Student: The target is a YbaK/aminoacyl-tRNA synthetase-associated domain-containing protein from Alphaproteobacteria.

Target sequence: MKTYSEYLQSKKNSKDEQEFLVINQLNKLKFDFYIFEHPPLKTVEDSKNLRGEIKGGHTKNLFLRDKKKNNFLITTSEDQIIDLKKLEKKLSTGRLSFGSPERLYEFLGVKPGSVSPLALVNDQNNKVIFYIDKKLLNEKILNFHPLVNHLTISLKISDFKSYLNSINRTLNEIEFE

Starting minibinder: MDEREREFRELWERLSPELRREARRLFVEVNRRHGLVVDEDSFERPFDYFEQMGMVEELLAVLRRLAR

Here is the predicted structure of the unmutated complex.
């Protein structure tokens, strides 16, 4: 794992704008966070192995849409069972579908496999409604992809909330059974 | 196009409509095992769905079995 300064030094001649959009914002906010570099996660087993190596809560992130073209980002613990029919009723949305890769890129600026709440920085027109599992708010540290699938960021829950405030986003809690 | 998407396209094109329906039923079961309860209509674009969920290898395993 690396601090911001250590990661930046390792990349000083190769600055990809995508990952640095979030990482630079977190540093500007003076957060103490860690960056884990890893191969792109291609299998459930790869993700499971990463969970064993990195402390804190791990999340599952669903980018959904309804028939009225509303967009939703739902973040839960990785082990939370999500029933889409129950979610539709709880949110009163009508039928939910997974957003296409094109829609995901349009609204959150990320590819499939890199979805996380950190991508809300790209939703400048507030077109994505964000819900987070209330149980995740009991974790001390959460782990997210910073717009790319070969990095994982560990953030304190307080710093994650401050990040959302810095990009003018409301945290909507949702309770699963 | 990455190699996993190419393999998906090759396998999917080989499946009959009946086998594609069977694939969708198996996708429901795979997703339930991984904590997501969905129906067959969630899989209009199976590669895109499984890629978002980080489960492309699980998708390909189902298709390889059906395409034998």

Tutor: All structures here, and all verdicts on whether binding rises, falls or holds, are computed rather than measured.

Student: What does L36N/E51D/E58D do? Binder L36 rests on target I82, E51 on target P112, and E58 hydrogen-bonds to the backbone of target V44.

Tutor: Predicted binding is greatly reduced, and no reliable pose emerges. A polar asparagine and two shorter acids may cover those nonpolar residues poorly, but their effects can't be separated.

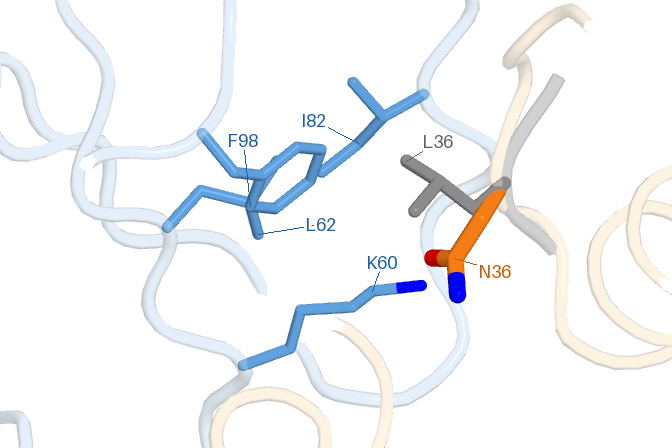
L36N on the baseline pose near target K60, L62, I82 and F98, with the old side chain gray, the new orange and the target blue. These views use one predicted model apiece and draw its polar contacts as dashes; a bond that most other predictions lack is treated as absent in the text.

Student: And R4W/V37R/Q52D? R4 hydrogen-bonds to target K42's backbone, V37 pairs backbones with target I82 and L84, and Q52 touches target F98 and the backbone of F63.

Tutor: Again predicted binding is sharply reduced, with the binder's placement uncertain. One possibility is that aspartate is too short to replace Q52, and its charge unwelcome beside an aromatic ring.

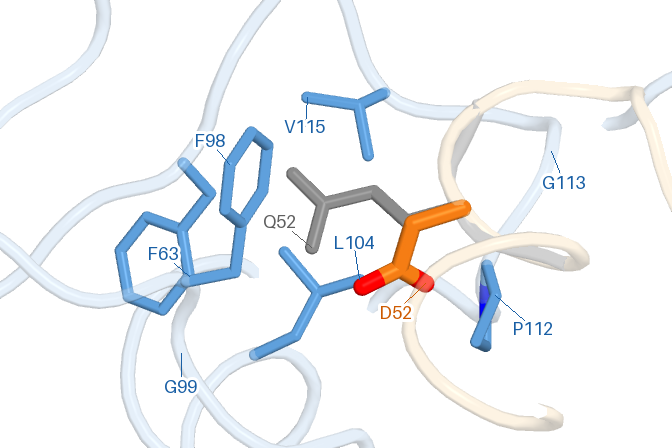
Q52D on the baseline pose, near target F63, F98 and P112.

Student: How about V30L/V37S/G54M? V30 has no lasting target contact, V37 lies against target D83, and G54 just grazes target K42, T43 and V44.

Tutor: Predicted binding is reduced. S37 keeps valine's contacts, and M54 reaches target L41 and G113. However, binder R45 loses its salt bridge to target E102, and binder E58 its packing on target V44. The bulky methionine may displace its neighbours.

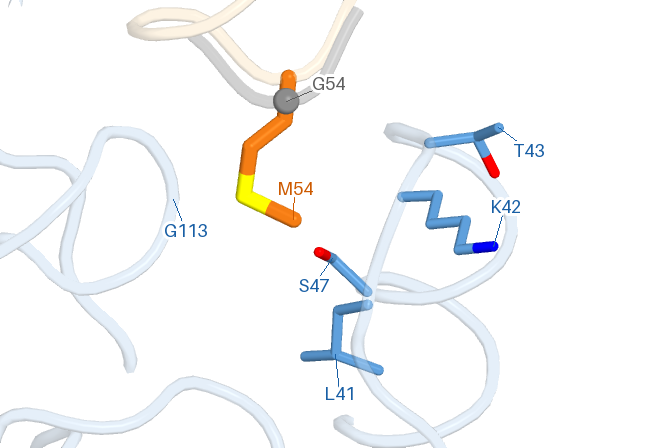
G54M near target L41, K42, T43 and G113.

Student: What about G54F/M55A? Like G54, M55 only brushes target V44.

Tutor: This variant also has reduced predicted binding. F54 covers target L41 through V44 and G113, while A55 makes no steady contact and binder E58 again stops packing on target V44. Extra contact from a large residue at 54 seems to come at a price, though M55A may contribute.

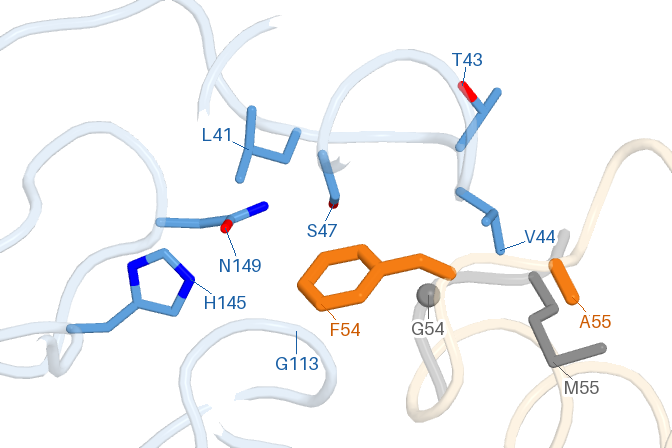
G54F/M55A near target L41, T43, V44 and G113.

Student: Take H34L/D39P/D48E. H34 sits on target V44, D39 forms salt bridges with target K85 and R95, and D48 touches target P101, close to the like charge of E102.

Tutor: Binding is predicted to be reduced. L34 still meets target V44, but P39 merely leans on target K85, and E48 disengages. Binder R4 and R45 also lose target K42 and E102. The missing salt bridges are a plausible cause.

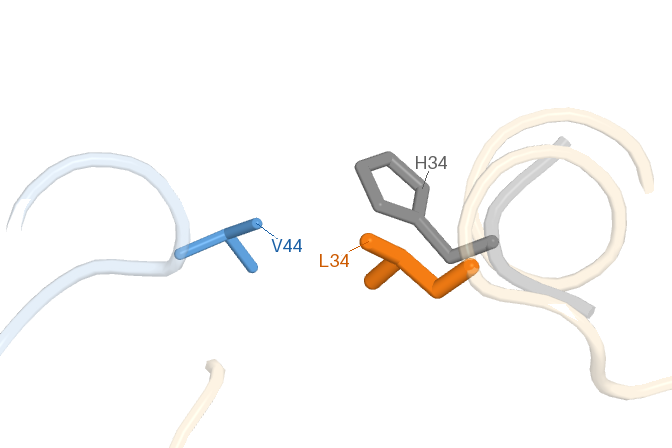
H34L beside target V44.

Student: What happens with D39R/E51V, replacing the acid at target K85 and R95 and the one on target P112?

Tutor: Predicted binding is essentially unchanged, so the starting design remains the baseline. R39 finds a salt bridge with target E88 and a hydrogen bond to target L96's backbone, though it lies near the positive R95. V51 stays on target P112. Gains and losses may cancel: this patch offers both charges.

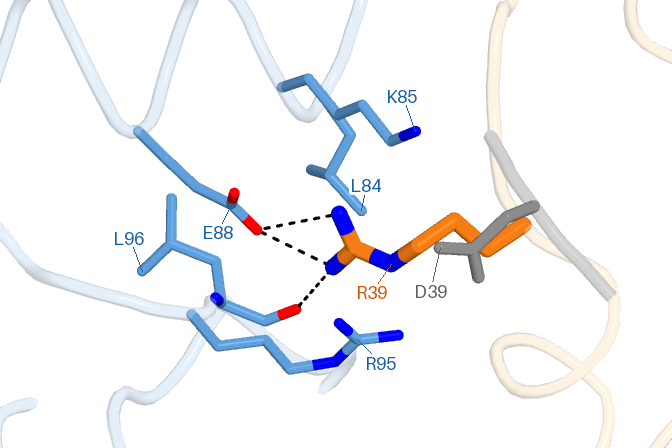
D39R among target L84, K85, E88, R95 and L96.

Student: And R4E/E51D, at the contacts with target K42 and P112?

Tutor: Here predicted binding is strongly reduced. E4 hardly reaches target K42, despite their opposite charges. D51 still touches target P112, while binder Q52 leaves target F98. These small shifts don't explain so large a drop, but both variants containing E51D fare badly.

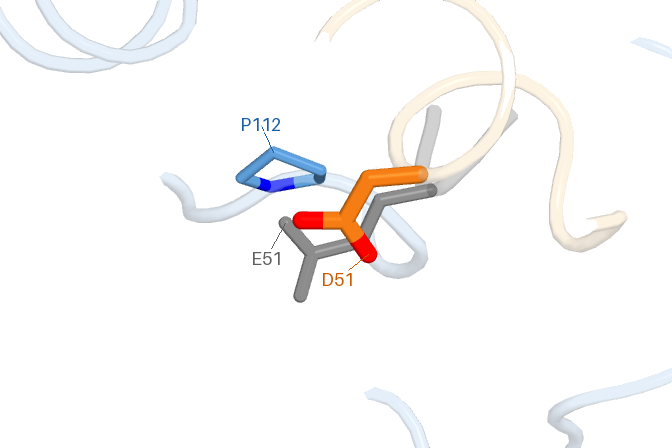
E51D beside target P112.

Student: What of V37S/E51I/Q52A? The old residues touch target D83, P112 and F98 respectively, and Q52 also bonds to target F63's backbone.

Tutor: The result is much reduced predicted binding, with no dependable pose. Alanine can't make glutamine's side-chain hydrogen bonds, which may matter, but the other mutations could share the blame.

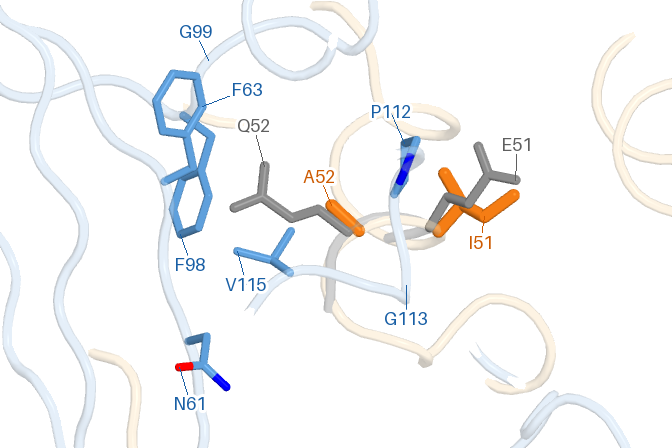
Q52A and E51I on the baseline pose, near target F63, F98 and P112.

Student: Consider H34N/V37S/R45Q. H34 contacts target V44, V37 runs along target I82 to L84, and R45 pairs with target E102.

Tutor: Predicted binding is reduced by a wide margin. N34 and S37 preserve the old contacts, but neutral Q45 loses the salt bridge. Binder R4 also leaves target K42, and binder D39 loses its bridge to target R95. The positive charge at 45 probably helps anchor that loop.

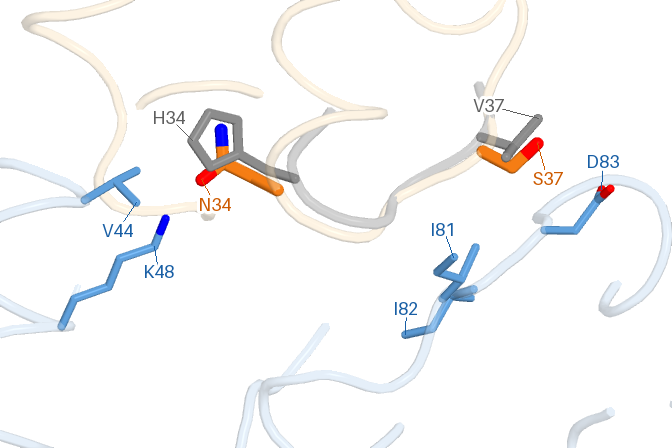
V37S and H34N near target V44, I81, I82 and D83.

Student: How does R4K/L36R/D41Q fare? R4 holds target K42, L36 lies on target I82, and D41 only skims target R95.

Tutor: With reduced predicted binding, and the binder docks differently. K4 has no stable partner, R36 lies against target E78, and Q41 grazes target D83. A charged side chain likely suits the hydrophobic spot at target I82 less well than leucine.

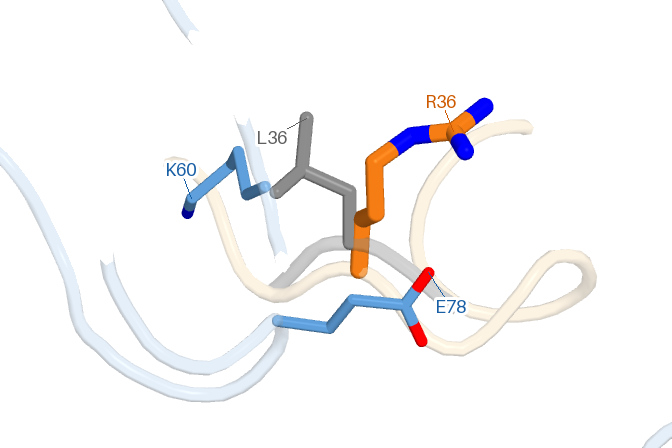
L36R near target K60 and E78, with the old binder overlaid on the new pose.

Student: What about D39R/D48A/G54S? D39 bridges to target K85 and R95, D48 sits by target P101 and E102, and G54 lightly touches target K42 to V44.

Tutor: Predicted binding is improved, and this becomes the baseline. R39 again engages target E88 and L96. A48 keeps the contact with target P101 without an acid beside E102. S54 touches target L41 and pairs backbones with T43. Since D39R with E51V was neutral, relieved repulsion at 48 or a modest side chain at 54 may be the difference, though neither is isolated.

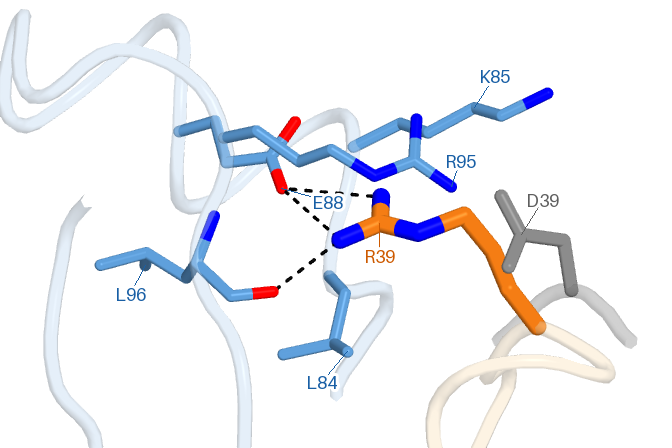
D39R with target L84, K85, E88, R95 and L96.

Student: From that baseline, what does R4Q/D41P do? R4 now lies against the like-charged target K42, and D41 has a salt bridge with target R95.

Tutor: It leaves predicted binding reduced. Q4 still touches target K42, but P41 can't form the bridge, and binder R39 slips from target L84, R95 and L96 toward the positive K85. D41 may steady the loop and offset the repulsion between the two arginines.

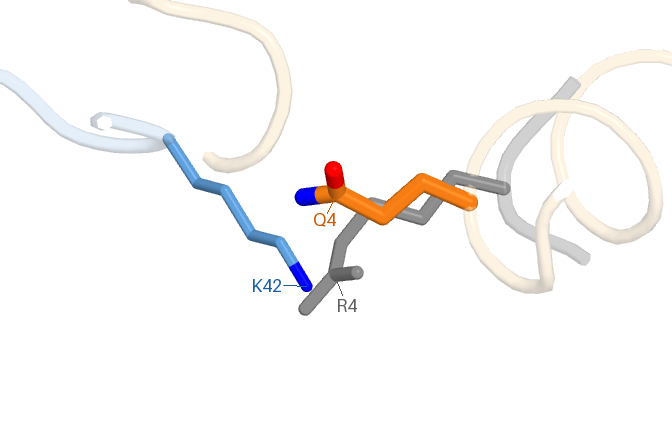
R4Q beside target K42.

Student: And R4I/Y49E, where R4 contacts target K42 and Y49 packs against target F98?

Tutor: Predicted binding is heavily reduced, and the pose shifts. I4 makes no lasting contact, and E49 only brushes target N61 and G113. Trading an aromatic ring for a charge probably leaves target F98 without a good partner.

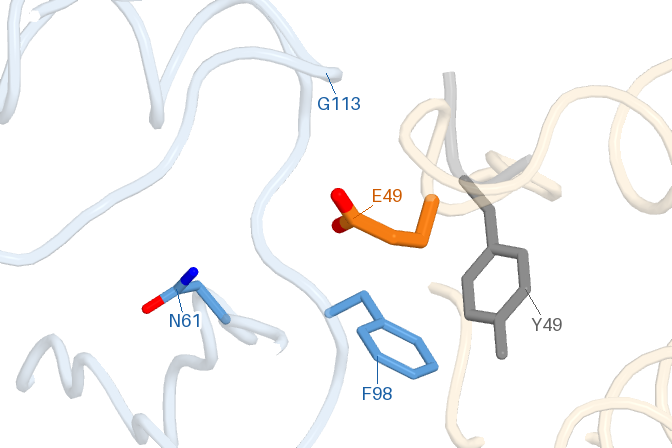
Y49E near target N61, F98 and G113.

Student: What about S42Q/Q52Y? S42 touches target F98, while Q52 bonds to target F63's backbone and lies on target P112 and V115.

Tutor: The binder shifts, and predicted binding is far reduced. Q42 hydrogen-bonds to target E88 and L96, and Y52 to target S47 and E78, so both have left their sites. Tyrosine may be too large for glutamine's niche. New hydrogen bonds alone don't make a better interface.

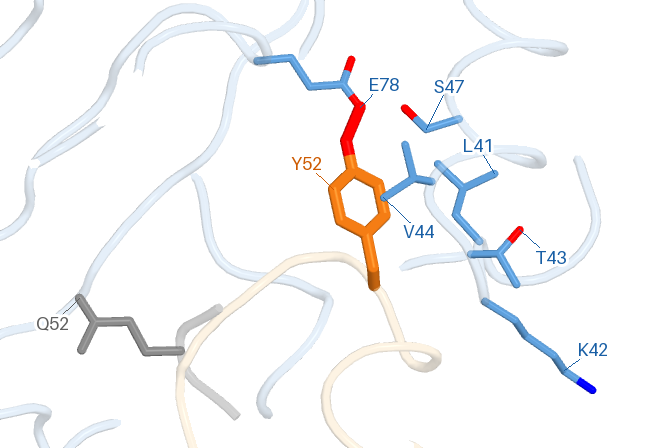
Q52Y near target T43, V44, S47 and E78, with the old binder overlaid on the new pose.

Student: How about V37F/E51V? V37 touches target D83 and pairs backbones with target I82 and L84, and E51 rests on target P112.

Tutor: Predicted binding is improved, and both mutations are kept. F37 preserves the backbone pairing and adds packing on target I81. V51 stays on target P112, and binder Q52 gains hydrogen bonds to the backbones of target N61 and G113. Both new side chains plausibly suit their nonpolar partners, though neither appears alone.

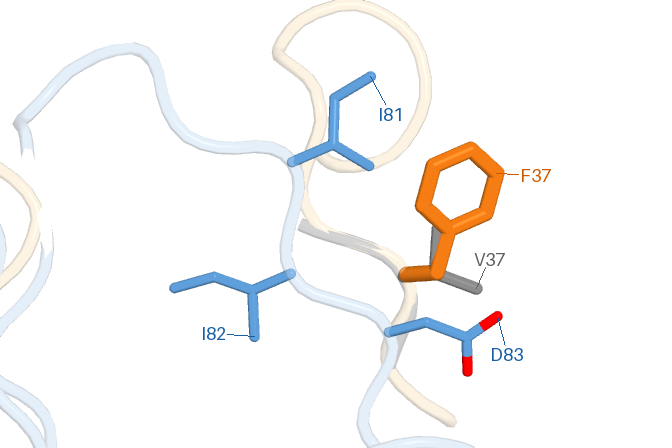
V37F against target I81, I82 and D83.

Student: Which design is best overall?

Tutor: That one, with V37F/D39R/D48A/E51V/G54S relative to the start. Its predicted binding is greatly improved, and its modelled interface is confident.

Final sequence: MDEREREFRELWERLSPELRREARRLFVEVNRRHGLFVREDSFERPFAYFVQMSMVEELLAVLRRLAR

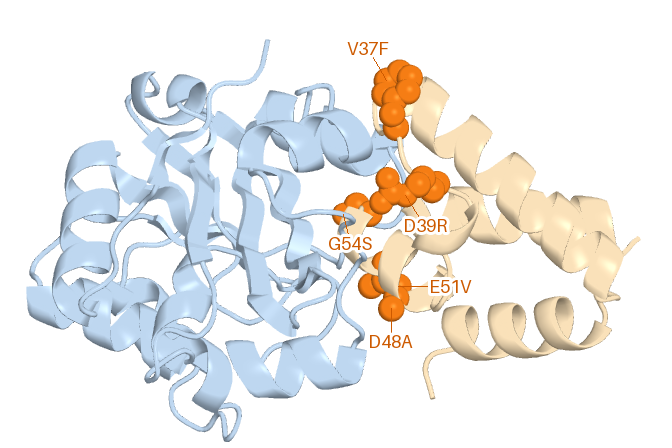
The final complex, with the target pale blue, the binder pale orange and the mutated side chains as orange spheres.

Student: So what does this target want from a binder?

Tutor: The predictions favor a binder loop that pairs backbones with target I82 and L84, with leucine at 36 and an aromatic at 37 covering target I82 and I81. They favor binder Y49 on target F98, small nonpolar residues at 48 and 51 against target P101 and P112, and binder Q52 bonding to the target's backbone. Serine at binder 54 fits beside target L41 and T43. The charges are matched: binder R39 to target E88, D41 to target R95, and R45 to target E102.

They disfavor polar or charged replacements at binder 36, acids at 48 and 49, aspartate at 51, bulk at 54, and removing Q52 or the salt bridges at 41 and 45. Because mutations always come in groups, each preference remains an inference.